A nanobody against the Aeromonas head decoration protein

A binding site that mixes oily and charged groups poses a double problem: the binder must cover the hydrocarbon while replacing the water it strips from polar atoms. This site on the head decoration protein from Aeromonas is such a mixture, with aliphatic, aromatic and charged side chains spread mainly over strands and loops.

Target sequence: MKLGTQQKTRTDVMQYCIDGQFAVKTIELPSALTADLKAGDCIDPATGALLTGTATEVAVVADLTLKGSKTVIVFNKHVILFKNSLTAASGAGVTKAIELIEADPFIQFSK

Starting nanobody (VHH): DVQLQASGGGSVQAGGSLRLSCVASQNLDNFYYWGWYRQVPGSQRERVALIAKGVAEYAGSVEGRFTISRDNAKNSIYLQMNNLKPEDSAVYYCRADDPGPYWGQGTQVTVSS

Predicted structure:
Amino acid sequence: MKLGTQQKTRTDVMQYCIDGQFAVKTIELPSALTADLKAGDCIDPATGALLTGTATEVAVVADLTLKGSKTVIVFNKHVILFKNSLTAASGAGVTKAIELIEADPFIQFSK
Amino acid sequence: DVQLQASGGGSVQAGGSLRLSCVASQNLDNFYYWGWYRQVPGSQRERVALIAKGVAEYAGSVEGRFTISRDNAKNSIYLQMNNLKPEDSAVYYCRADDPGPYWGQGTQVTVSS
Repeated sequence: MKLGTQQKTRTDVMQYCIDGQFAVKTIELPSALTADLKAGDCIDPATGALLTGTATEVAVVADLTLKGSKTVIVFNKHVILFKNSLTAASGAGVTKAIELIEADPFIQFSK
Repeated sequence: DVQLQASGGGSVQAGGSLRLSCVASQNLDNFYYWGWYRQVPGSQRERVALIAKGVAEYAGSVEGRFTISRDNAKNSIYLQMNNLKPEDSAVYYCRADDPGPYWGQGTQVTVSS
């Protein structure tokens, strides 16, 4: 068990997945990560950058992904997430992530 | 207490059409997700179509050929399958979820060349 500041696991972010073991997917990035990403981080799937308030797409990181990686494990659609587990580049990034997720009927937040 | 009865399967020549039906014992609005899945013996069930809040989503292999729909008045979910191919042969199951999962017993679709 890891103990430390702010380290979330997949189950701290996801409440339920309707397809069971297919809750996550791997995305490939054009450039290697310059910093670690953790479960609950909201990123731009095209770049791996933490989400800002001007974003148009979002992916939510499912597992710790180390600096230098060109792949990231993110949640698929068809999941129910805990809204309060999300982090981004800023509060505006979190607000945008929530807005983008709520617009997609195939990904939901817990009640 | 939640019962789903799937029907409409059968044998058809490649290029043909079938319409699957799933009759629910409860109001369709009691569930967030409705879907159709299929399974070939020895493989995992695969998602074919899913509908939530009036928006449909399809597996890439059936997109453009299959259509999921619902009729609240009949407590029924449908899968219209057009331009069927031998690889579409499987047992088809309807599903309700959130709350769930609840599964129908399945209906066999066989497509011959």

Residues are numbered sequentially along each chain, without an antibody numbering scheme. All structures and outcomes here are computational predictions, untested by experiment.

At the start, the nanobody's Y32 and Y33 in CDR1 meet target P105, Q108 and I18. From CDR2, L50, A52 and V55 lie against target F106, while E57 pairs with target K77. Framework R47 and CDR3 R95 form salt bridges with target D19. Each mutant is compared with the parent, the best design up to that point.

Mutant 1. Y33W in CDR1, V55M in CDR2 and D98H in CDR3 together rank higher. The pose shifts. Where Y33 touched target I18 and hydrogen-bonded to Q108, the larger indole spreads over Y16, I18, H78, V79, I80 and Q108. M55 keeps target P105 but loses F106, and H98 gives up the aspartate's hydrogen bond to Q108. The binder's Y32 moves from target P105 to I80, Q108 and K111. Broader burial may help, though no substitution can be credited alone. All three pass into the new parent.

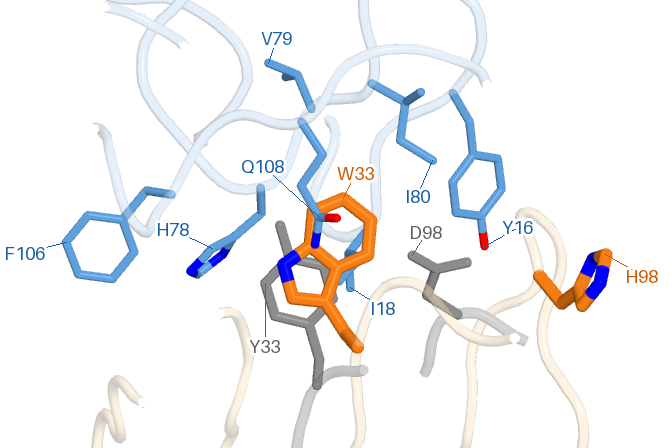
Y33W and D98H near target I18, I80 and Q108, with old side chains gray, new ones orange and target residues blue. Each close-up shows one of several predicted models, with close polar atoms joined by dashes; a bond that most other predictions lack is treated as absent in the text.

Mutant 2. H98D, restoring the CDR3 aspartate, ranks far lower. The histidine has no stable contact with the target, yet the complex cannot be modelled confidently with aspartate in its place. The contacts do not explain this. Perhaps the shifted pose accommodates a negative charge here poorly. H98 stays.

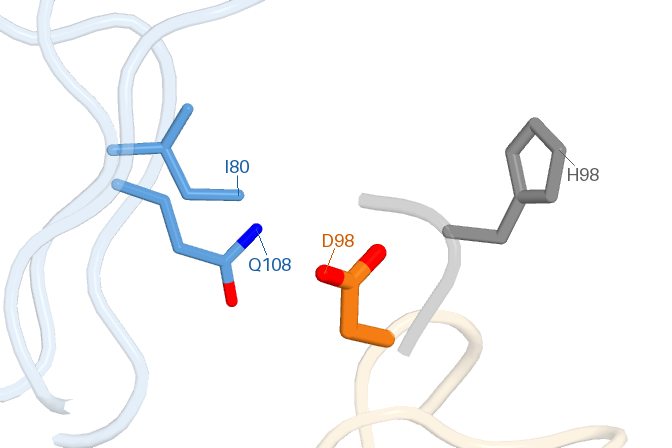
H98D beside target I80 and Q108.

Mutant 3. With D29Y and N30R in CDR1 and L50P in CDR2, predicted binding is much worse, and no reliable pose emerges. In the parent, D29 bonds through its backbone to target K111, N30 grazes that residue, and L50 rests on I18 and H78. Proline could both remove this packing and distort the backbone, but the other substitutions may share responsibility.

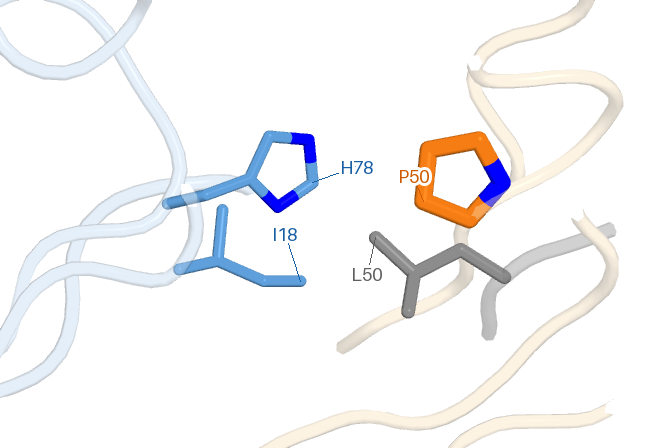
L50P with target I18 and H78.

Mutant 4. P99D in CDR3 leaves the ranking essentially unchanged. Proline packs against target Y16 and makes a backbone hydrogen bond to it, whereas aspartate only brushes it. The binder's K53 also loses contacts with target E102 and P105. These interactions appear dispensable, but without a gain the parent keeps P99.

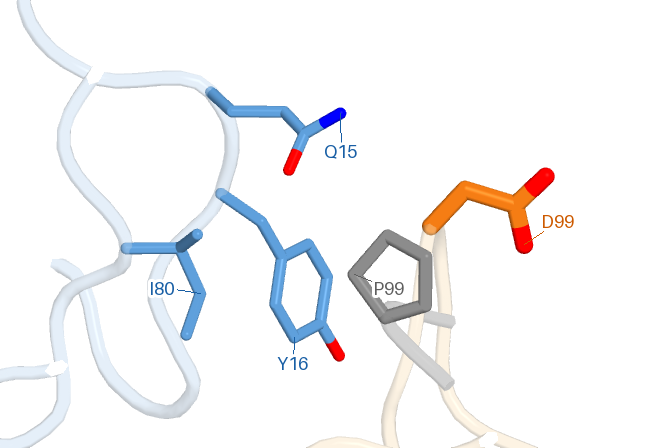
P99D near target Q15, Y16 and I80.

Mutant 5. Combining A52S and E57K in CDR2 with G100K in CDR3 lowers the rank sharply. The model finds no dependable placement. A52 and G100 have only marginal contacts in the parent, but E57 forms a salt bridge with target K77, hydrogen-bonds to H78 and lies against F106. Lysine would set like charges face to face, a plausible cause that this combination does not isolate.

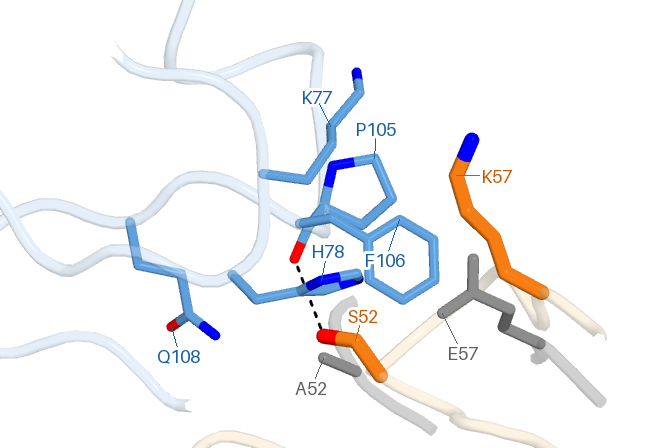
E57K and A52S near target K77, H78, P105 and F106.

Mutant 6. W33F in CDR1 is predicted to bind better. The smaller ring relinquishes target Y16 and V79, retains I18, H78, I80 and Q108, and adds F106. The binder's L50 and A52 now also pack against F106, and its R47 hydrogen-bonds to H78. Phenylalanine seems to fill the hydrophobic patch while letting its neighbours close in, so fit may count for more than size. This mutant becomes the parent.

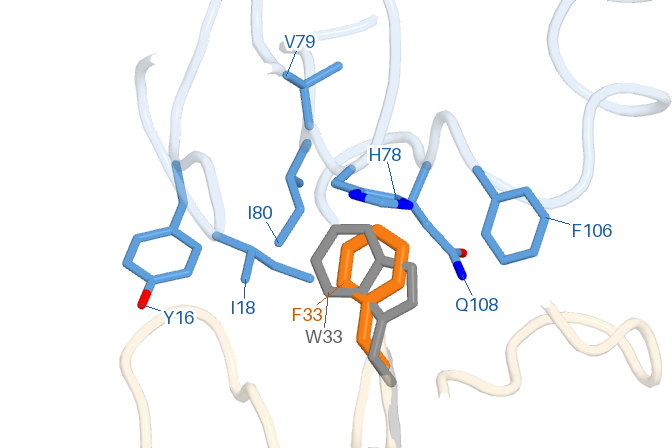
W33F among target I18, H78, I80, F106 and Q108.

Mutant 7. The CDR2 substitution E57D ranks lower. Aspartate preserves the salt bridge to target K77, the hydrogen bond to H78 and the contact with F106. Elsewhere, however, binder R47 loses its bonds to target D19 and H78, and A52 leaves F106. A side chain shorter by one methylene may keep its partners only at its neighbours' expense. E57 is retained.

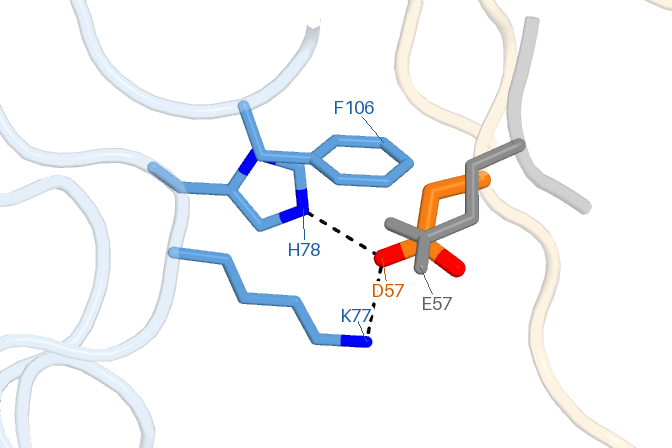
E57D with target K77, H78 and F106.

Mutant 8. A large fall in rank follows F33L in CDR1 with R95S and G100P in CDR3. The binding geometry becomes uncertain. Leucine lacks the flat face that F33 presents to the hydrophobic patch, serine is probably too short for R95's hydrogen bond to target Y16, and proline restricts a flexible glycine near Y16. Their separate effects are unknown.

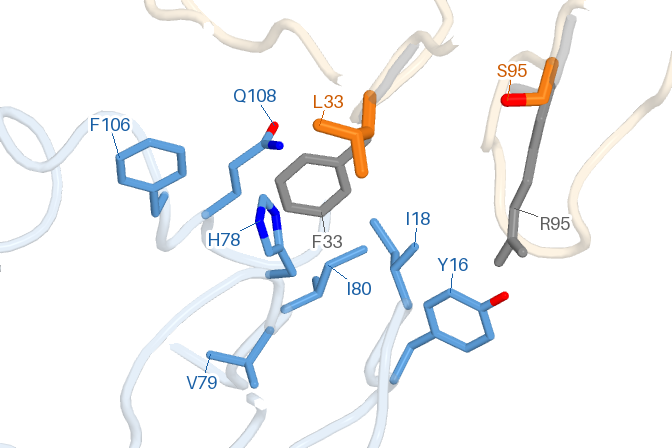
F33L and R95S near target Y16, I18, I80 and F106.

Mutant 9. Y32P in CDR1 is predicted to bind far worse. Tyrosine lies along target I80, Q108, S110 and K111 and hydrogen-bonds to the K111 backbone. Proline keeps only the I80 contact and a backbone bond to Q108. Binder D29 also loses target K111, and F33 loses F106. Despite new contacts elsewhere, the loop appears to suffer from losing its hold on the target's C-terminal segment, so Y32 remains.

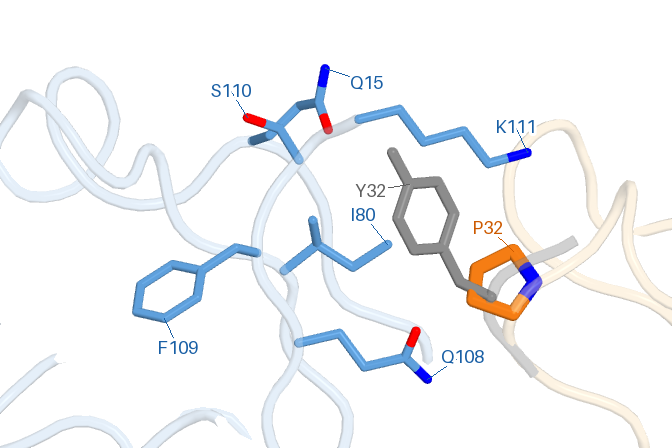
Y32P beside target I80, Q108, S110 and K111.

Mutant 10. N30D, also in CDR1, ranks about level with the parent. Asparagine hardly reaches target K111, and aspartate makes no persistent contact. An acid near a lysine need not form a salt bridge, particularly where water can solvate both. The substitution is not carried forward.

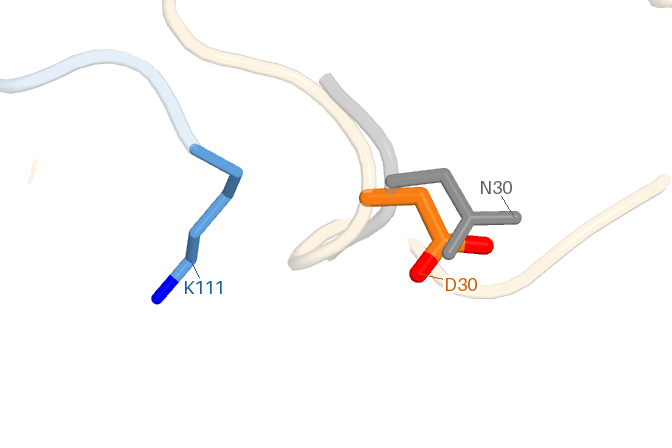
N30D near target K111.

Mutant 11. F31S in CDR1, with L50I and E57L in CDR2, ranks well below the parent. No trustworthy complex is obtained. F31 only skims target K111, but the other two positions cover H78 and F106. Isoleucine branches closer to the backbone, which could disturb packing, and leucine at 57 cannot pair with target K77. Any of the three might contribute.

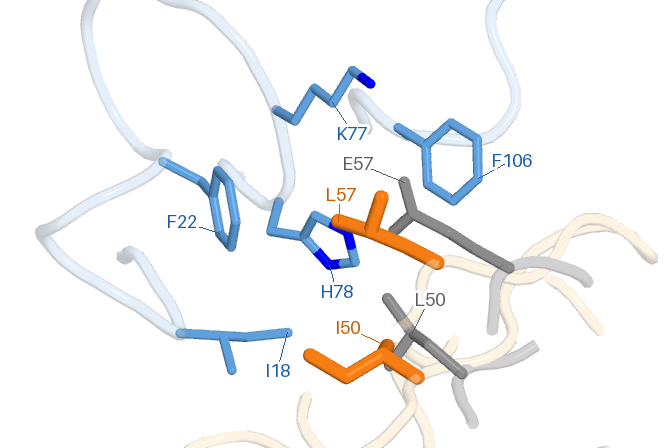
E57L and L50I near target I18, K77, H78 and F106.

Mutant 12. M55V in CDR2 and P101M in CDR3 improve predicted binding. Valine, the original residue, touches target F106 as well as P105, where methionine reached only P105. M101 has less contact with target Y16 than proline did, but binder G100 gains a backbone hydrogen bond to Y16 and D97 packs on I18, while R95 loses its bond to Y16. Either better cover of F106 or a resettled CDR3 could account for the gain. Both substitutions join the parent.

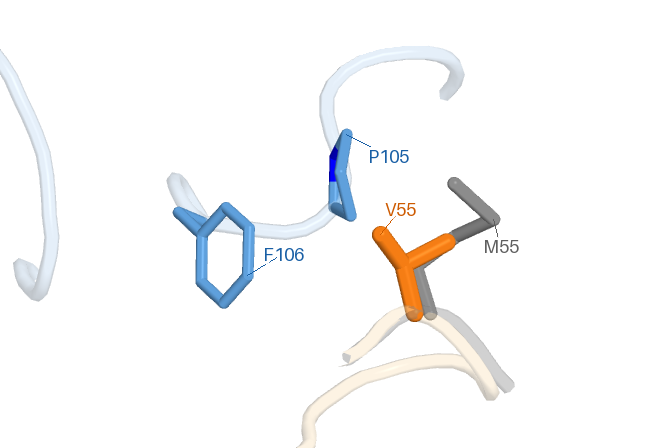
M55V with target P105 and F106.

Mutant 13. F33D in CDR1 drops far down the ranking. The ring's contacts with target I18, H78, I80, F106 and Q108 give way to no well-defined pose. The likely reason is that aspartate both leaves hydrophobic surface uncovered and brings a charge that is costly to bury.

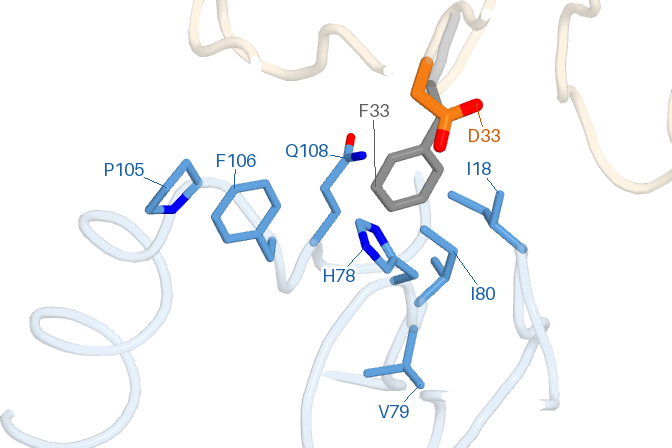
F33D among target I18, H78, I80 and F106.

Mutant 14. For R95L in CDR3, predicted binding is much worse. Arginine by now only grazes target Y16 and I18, and leucine makes no lasting contact, so direct interactions explain little. Binder L50 loses target I18 and F106, however, and A52 also loses F106. R95 may support the arrangement of the binding face indirectly, and it stays.

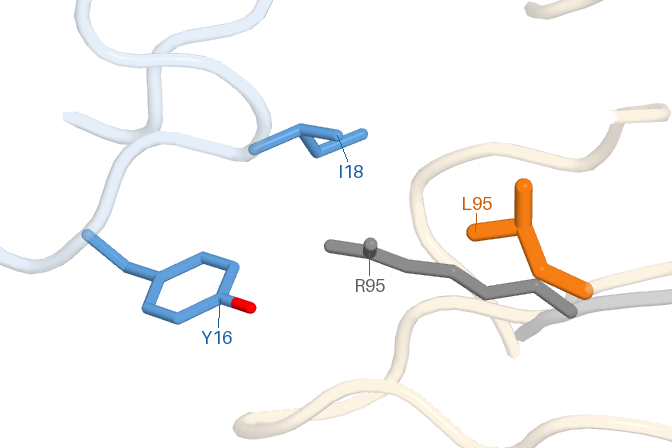
R95L near target Y16 and I18.

Mutant 15. L50Q in CDR2 ranks far lower. Glutamine still touches target H78 and F106 and adds a hydrogen bond to H78, but it abandons I18, and binder V55 slips off F106. The new bond apparently cannot repay the cost of placing an amide where leucine supplied nonpolar packing.

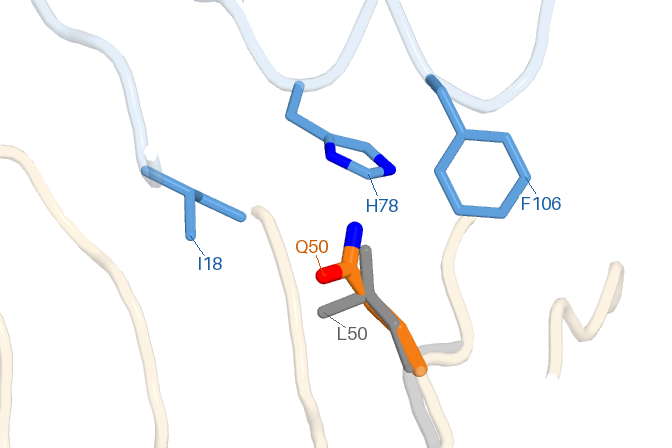
L50Q with target I18, H78 and F106.

Mutant 16. F33Q in CDR1, E57D in CDR2 and R95K in CDR3 are together predicted to bind much worse. No convincing pose is found. Glutamine replaces the ring on the hydrophobic patch, while the other two keep their charges but alter reach and shape. E57D was already unfavorable alone in an earlier parent, but the loss cannot be apportioned.

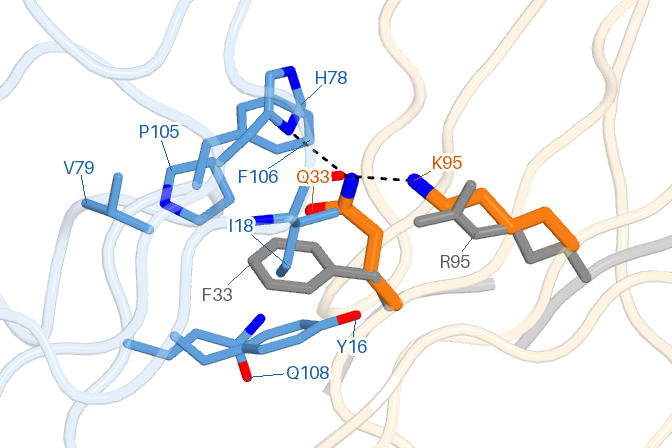
F33Q and R95K near target Y16, I18, H78 and F106.

Mutant 17. E57S in CDR2 falls far below the parent. Serine maintains the hydrogen bond to target H78 but forfeits the K77 salt bridge and the F106 contact. Binder F33 and L50 lose F106 too. Taken with the milder penalty for aspartate, this suggests that both charge and length matter at 57.

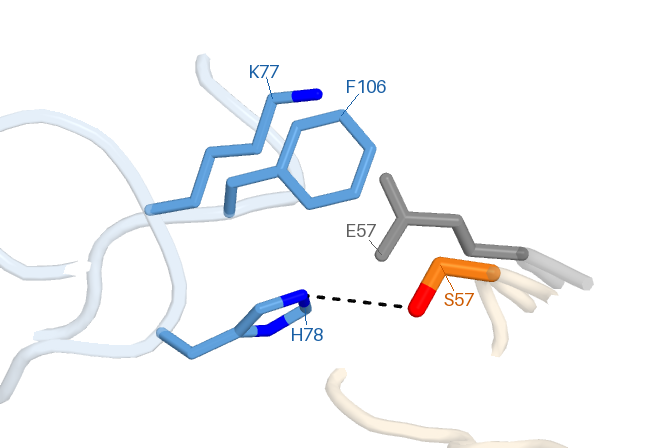
E57S with target K77, H78 and F106.

Mutant 18. K53G in CDR2 makes little difference to the rank. Lysine hydrogen-bonds to the backbone of target E102, D104 and I107 and packs against P105 and Q108. Glycine scarcely touches P105, though binder A52 moves against it. The lysine's bonds may only just offset the cost of desolvating and ordering it. The parent is kept.

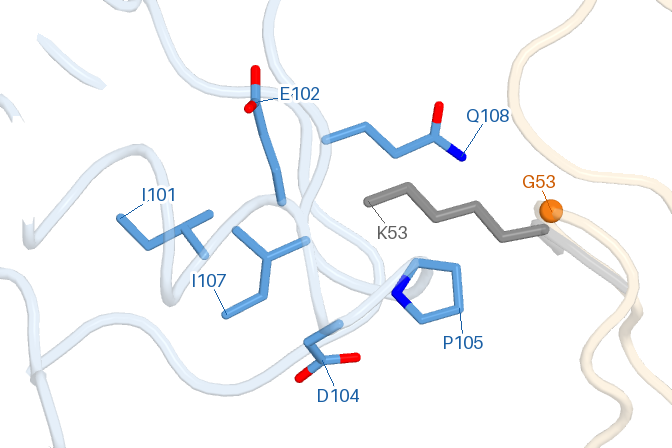
K53G near target E102, D104, P105 and I107.

The best design overall is mutant 12, which differs from the start by Y33F, D98H and P101M. It ranks far higher than the starting nanobody, and its interface is predicted with moderate confidence.

Final nanobody: DVQLQASGGGSVQAGGSLRLSCVASQNLDNFYFWGWYRQVPGSQRERVALIAKGVAEYAGSVEGRFTISRDNAKNSIYLQMNNLKPEDSAVYYCRADHPGMYWGQGTQVTVSS

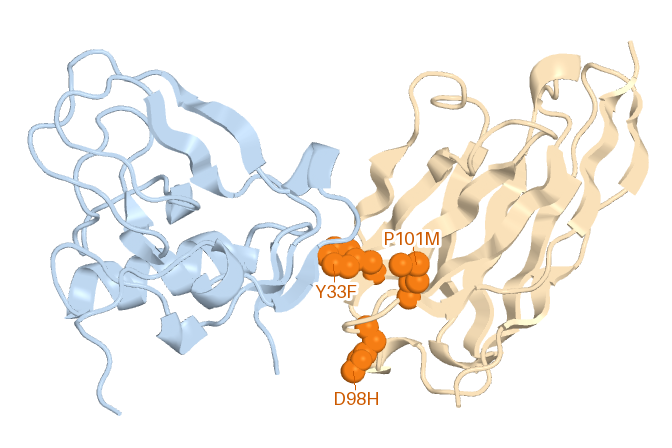
The final complex, with the target pale blue, the binder pale orange and side chains that differ from the start as orange spheres.

The predictions favor a binder that covers the target's I18, H78, I80 and F106 with closely fitted nonpolar groups: phenylalanine at 33, in preference to tryptophan, and leucine at 50, with A52 and V55 alongside. Around this core they favor tyrosine at 32 against the C-terminal segment and glutamate at 57, long enough to pair with target K77 while binder R47 keeps target D19. R95 and H98 are worth keeping despite their sparse contacts, whereas positions 30, 53 and 99 tolerate the single substitutions tried. The changes to avoid are an acid at 33 or 98, an amide at 50, proline at 32, leucine at 95, and a shorter or uncharged side chain at 57.